Engineer: A phenylalanine on a loop of the target sits ringed by binder side chains. The target is a thioesterase domain-containing protein from Alcaligenaceae, and the design is a 65-residue minibinder.

Target sequence: MVALPTRFNERQSLMNSSHLVPDGFAPIFMVEPFTTMIGPIYSKPDGANLFRLGFRVSQEHLNIERVVHGGMLSTVADQAIGVNVAHANNQTNDVLTMHLSVDFISPAVLGDWVEASVSLSKVSGRVRFGNCELRVGDRLVLKASAIFAARVHKDR

Starting binder: MKEPKLVKKEKVIAKTRSGKEVEIIAEVYKIGDYEAAKFKTLEGKPLKHSLPYFEGDKLKATIFQ

Analyst: That is target F29, surrounded by binder P4, Y29, I31, A36 and K38. All structures and binding effects here come from computed models, not measurements.

Engineer: Each candidate is compared with its parent, the best design so far. What about L51Q? Binder L51, on strand 4, rests against target I28 and F51.

Analyst: It is predicted to bind much more weakly. Glutamine touches target F51 and H87 but loses I28. A polar amide probably suits this greasy patch poorly.

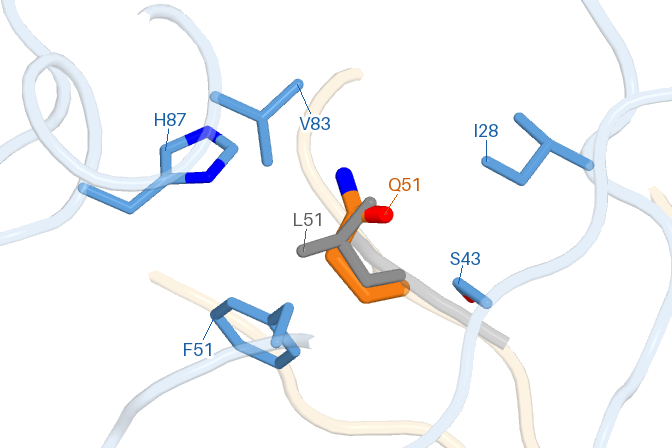
L51Q beside target I28, F51 and H87, with the old side chain gray, the new one orange and target residues blue. These views use one predicted model apiece and draw its polar contacts as dashes; the description keeps to bonds found in a majority of the models.

Engineer: And G56F? This loop glycine has no steady contact with the target.

Analyst: The mutation is predicted to be strongly deleterious, and the binder has no reliable placement. Contacts don't explain that, though the loop may need glycine's backbone freedom.

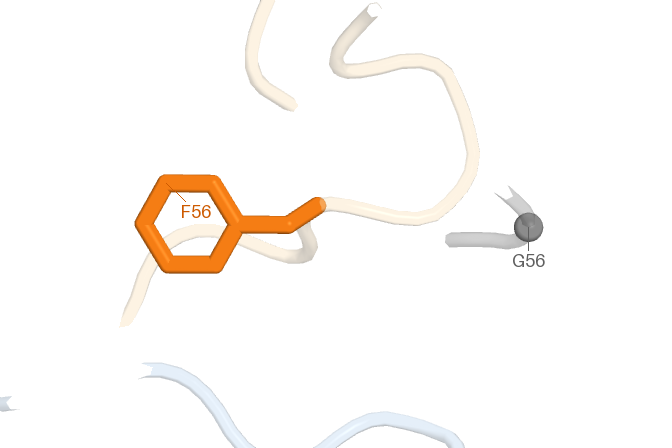
G56F laid onto the parent's pose, with no target residue near enough to draw.

Engineer: R17M changes a loop arginine that touches target N49 and hydrogen-bonds to the backbone of H87, A88 and N89.

Analyst: It is predicted to be neutral, so the parent stays. Methionine gives up those bonds and lies against target N49, F51 and N90. The new packing may offset the loss.

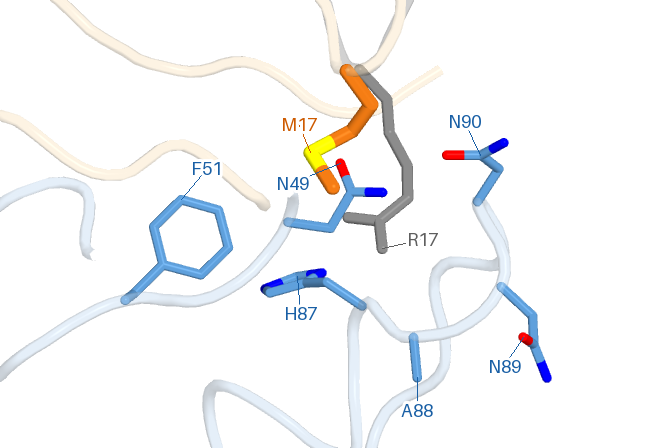
R17M with target N49, F51 and H87 through N90.

Engineer: How about I31L/E35H/A36E/H49D? Binder I31 touches target F29, E35 touches L14, and A36 touches P27 and F29. H49 meets H87 and T92 and hydrogen-bonds to D94.

Analyst: This candidate is predicted to bind far more weakly, with no dependable docking. Glutamate brings charge to a nonpolar spot, and aspartate could repel target D94, but neither is tested alone.

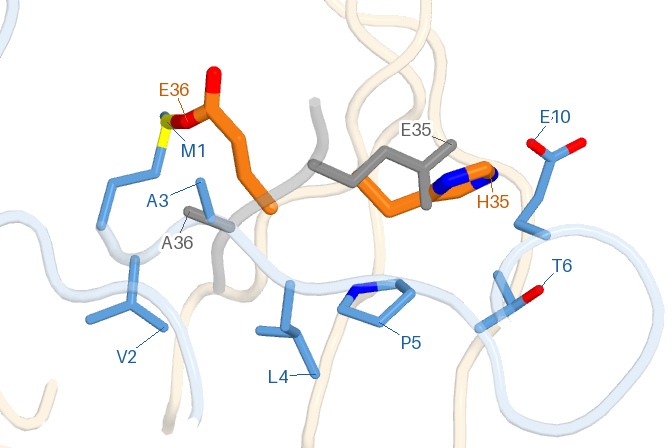
E35H and A36E with target M1 through T6 and E10.

Engineer: What does E35Q do, at that strand 3 contact with target L14?

Analyst: Binding is predicted to be about unchanged, and the parent stands. Glutamine only grazes target P27, and the binder shifts, trading contacts around H87. The negative charge appears dispensable.

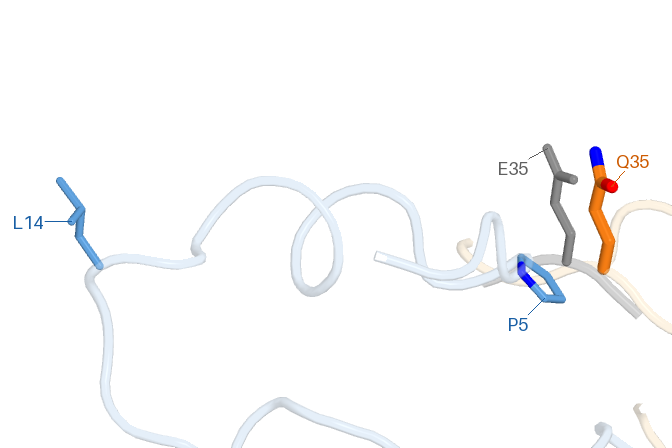
E35Q with target P5 and L14.

Engineer: Consider I31F/K38E/L51F/L59F. Binder I31 and K38 flank target F29, L51 meets I28 and F51, and L59 brushes A26.

Analyst: The set is predicted to be deleterious. Binder F31 and E38 still touch target F29, with F31 adding V31, and F59 still just brushes A26. The ring at binder position 51 meets target F51, V83 and H87 but loses I28. It may be too rigid there, although any of the mutations could be responsible.

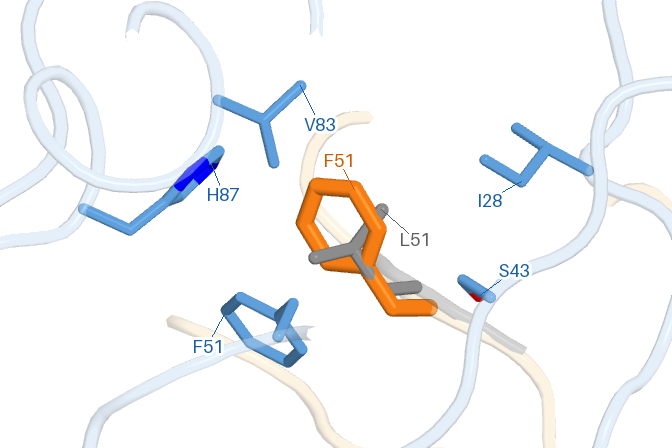
L51F with target I28, F51, V83 and H87.

Engineer: K8Y is on strand 1, where the lysine makes no lasting target contact.

Analyst: It is predicted to be neutral and is not kept. Tyrosine lies against target F8 and R11 and hydrogen-bonds to the F8 backbone. These contacts outside the main site apparently add little.

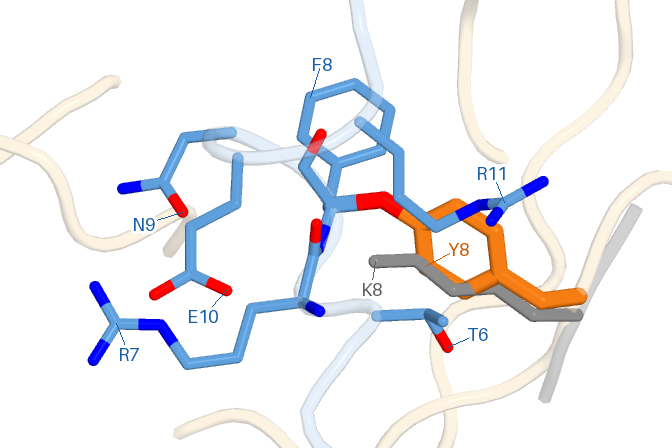
K8Y with target T6 through R11.

Engineer: What about R17I/K38R/L51A/F64Y? Binder R17 bonds to the target backbone from H87 to N89, K38 touches F29, L51 touches I28 and F51, and F64 covers F51, H87 and T92.

Analyst: Much weaker binding is predicted, and the model cannot place the binder convincingly. Alanine would leave the greasy patch by target F51 underfilled, which is one plausible cause among several.

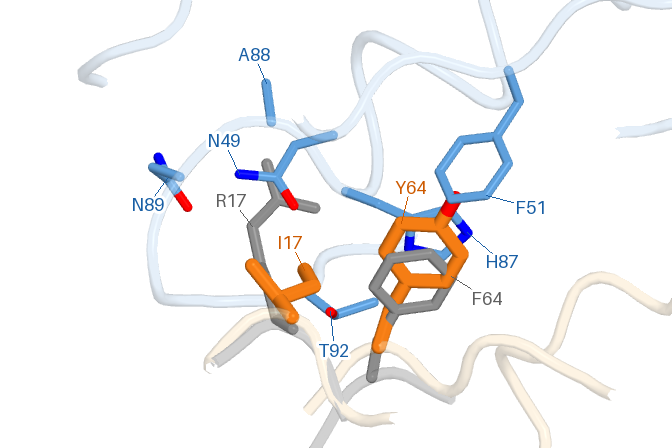
R17I and F64Y laid onto the parent's pose, near target N49, F51, H87 and T92.

Engineer: A36G removes just the strand 3 methyl group that meets target P27 and F29.

Analyst: That is predicted to be strongly deleterious. Glycine scarcely reaches either residue, the binder shifts, and its H49 and F64 lose contacts with target H87 and F51, respectively. The methyl probably fills a snug space, and glycine may also loosen the strand.

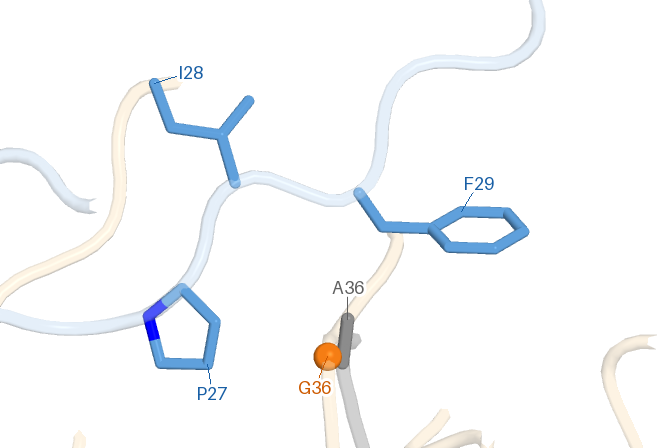
A36G with target P27, I28 and F29.

Engineer: Take R17T/I31M/A36L/P52Y. Binder R17 bonds to the target backbone near A88, while I31 and A36 touch F29. P52 sits against A26 and I28, with a backbone hydrogen bond to S43.

Analyst: It is predicted to bind far more weakly, and no trustworthy pose emerges. Larger side chains at binder positions 36 and 52 might crowd the interface, but their effects can't be separated from the rest.

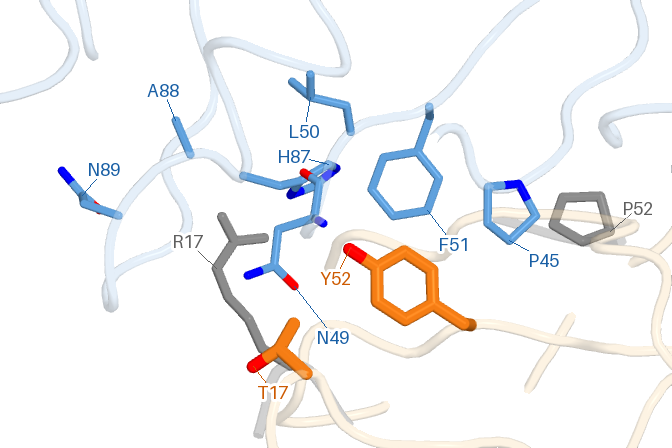
P52Y and R17T laid onto the parent's pose, near target P45, N49, F51 and H87.

Engineer: And F54Y? Binder F54, on strand 4, touches target G24 and A26 and shares a backbone hydrogen bond with G24.

Analyst: The prediction is neutral, leaving the parent in place. Tyrosine keeps all of those contacts, although the binder shifts. The bond to G24 uses only main-chain atoms, which likely helps explain the tolerance.

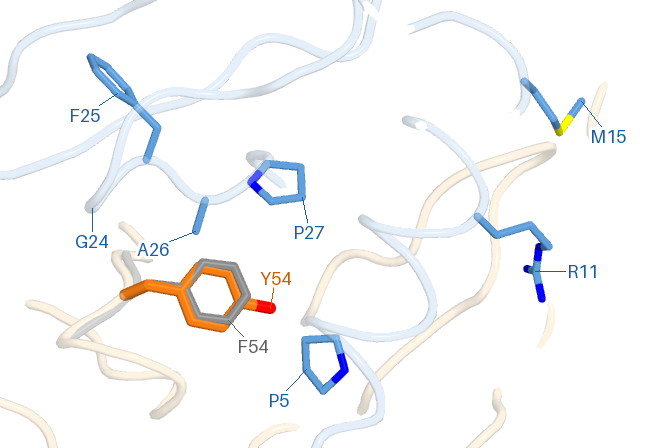
F54Y with target G24, F25, A26 and P27.

Engineer: How does R17N/E35D/P52A/F64L fare? Binder R17 bonds to the target backbone near A88, E35 touches L14, P52 meets A26, I28 and S43, and F64 covers F51, H87 and T92.

Analyst: It is predicted to be highly deleterious, with the binder's position left uncertain. Every side chain gets smaller, and losing the proline ring could relax the backbone facing target S43. That remains a guess.

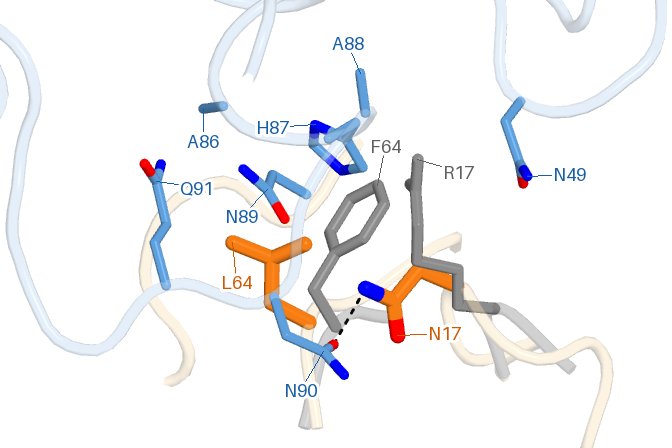
R17N and F64L with target N49 and A86 through Q91.

Engineer: R17F/E35N/K38H/F64M changes the same R17, E35 and F64 contacts, plus binder K38 beside target F29.

Analyst: This one is predicted to bind about as tightly as the parent, which stays. Binder F17 meets target N49, H87 and N90, while N35 skims F8, M15 and P27. H38 touches F29 and V31, and M64 keeps H87 and T92. These positions seem fairly permissive, though gains and losses could cancel.

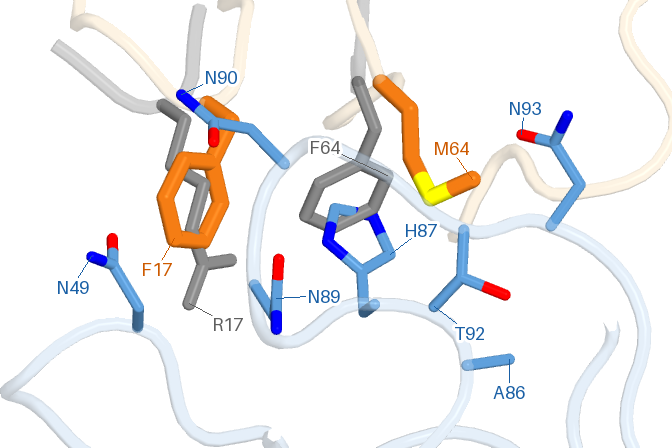
R17F and F64M with target N49, H87, N90 and T92.

Engineer: What about F64N alone, replacing the ring against target F51, H87 and T92 near the binder's tail?

Analyst: It is predicted to bind more tightly and becomes the parent. Asparagine touches target H87 and N90, and the binder shifts. Binder R17 gains a backbone hydrogen bond to N49, while H49 gains one to H87 and reaches A86. A small amide may let the binder settle better against this polar stretch.

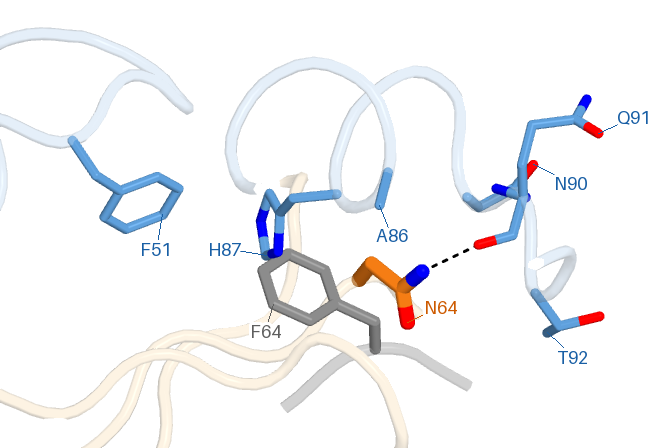
F64N with target F51, H87, N90 and T92.

Engineer: On that parent, take L51M/F54K/L59F/T62R. Binder L51 now touches target I28, F51 and V83. F54 meets G24 and A26, L59 brushes A26, and T62 touches F51 and H87.

Analyst: The combination is predicted to be beneficial, and all its mutations carry forward. Binder M51 lies against target F51, V83 and H87, and K54 keeps the G24 backbone bond and the A26 contact. F59 rests fully on A26, and R62 spans P45 and F51. Binder K48 and N64 gain hydrogen bonds to the backbone of T92 and N89, respectively.

Methionine is nonpolar and flexible, so it may fit where glutamine and phenylalanine fit poorly. No single mutation can take the credit, though, and L59F also appears in an earlier candidate predicted to bind more weakly.

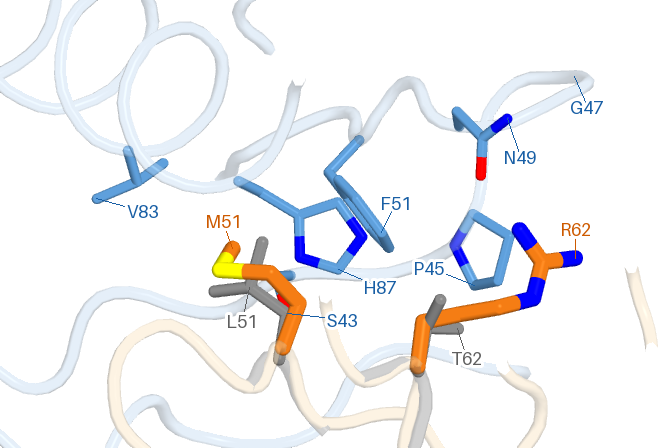
L51M and T62R with target P45, F51, V83 and H87.

Engineer: What of Y29W/Y34S/K48H/P52K? Binder Y29 touches target F29, and Y34 touches P27 and P40. K48 bonds to the T92 backbone and forms a salt bridge with D94, and P52 meets A26, I28 and S43.

Analyst: Binding is predicted to be much weaker, without a credible docked arrangement. Serine lacks a ring to lay against the target prolines, histidine is a poorer partner for D94, and binder P52 is gone. Any of these could contribute.

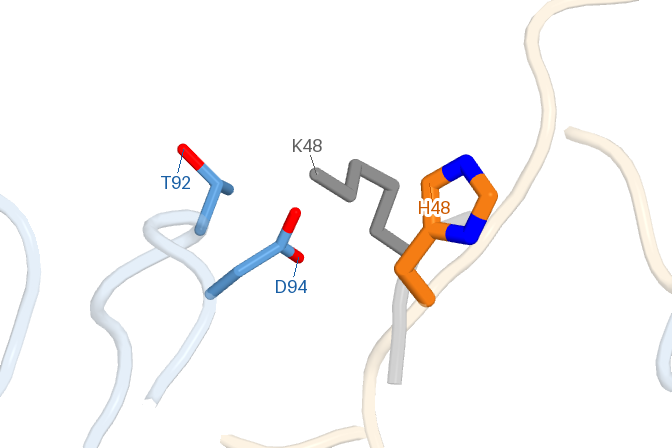
K48H laid onto the parent's pose, with target T92 and D94.

Engineer: And R17V/A36Y/P52L/R62H? Binder R17 hydrogen-bonds to target N49 and A88 and touches N89. A36 touches F29, P52 meets A26, I28 and S43, and R62 spans P45 and F51.

Analyst: It is predicted to be strongly deleterious, and the binder finds no settled position. Tyrosine may be too large beside target F29. Every candidate replacing binder A36 or P52 fares badly in the predictions, though P52 never changes alone.

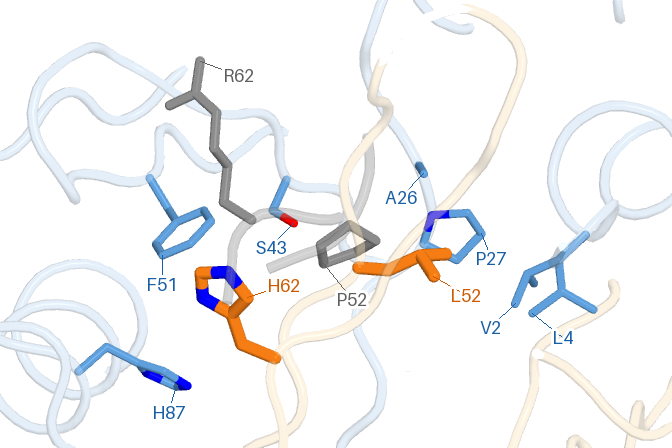
P52L and R62H with target A26, P27, S43, F51 and H87.

Engineer: Which design comes out best overall?

Analyst: The starting binder with L51M/F54K/L59F/T62R/F64N. It is predicted to bind much more tightly than the start, with a confidently modelled interface.

Final binder: MKEPKLVKKEKVIAKTRSGKEVEIIAEVYKIGDYEAAKFKTLEGKPLKHSMPYKEGDKFKARINQ

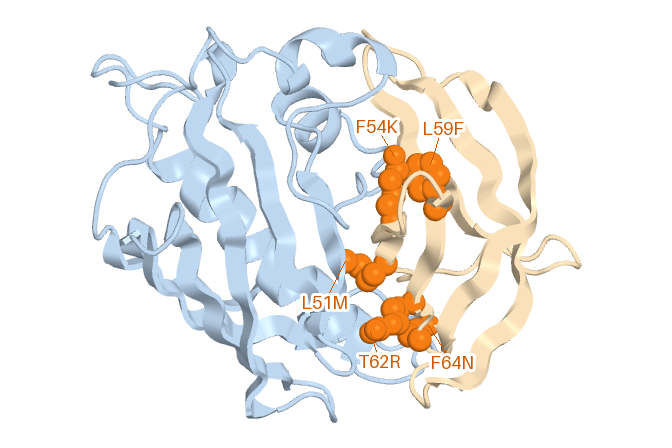
The final complex, with the target pale blue, the binder pale orange and the side chains that differ from the start as orange spheres.

Engineer: So what does this target want from a binder?

Analyst: The predictions favor close nonpolar packing around target F29, with alanine at binder position 36, supported by P4, Y29, I31 and K38, and with Y34 against target P27 and P40. On strand 4, they favor a flexible hydrophobic side chain at position 51 for the patch around target F51 and V83. Proline at 52 and the backbone bonds to target S43 and G24 look worth keeping, while the side chain at 54 can vary. F59 and R62 cover target A26, P45 and F51, but are favored only as part of a set.

Along target H87 to D94, the predictions favor polar partners: asparagine at binder position 64, H49 bonding to the backbone, and K48 pairing with D94. Binder positions 8, 17 and 35 tolerate some change without predicted gain. The clearest things to avoid are glutamine at 51, glycine at 36 and phenylalanine in place of G56. Bulk or charge at 36 and replacement of P52 also look unfavorable, though that evidence comes only from combined mutations.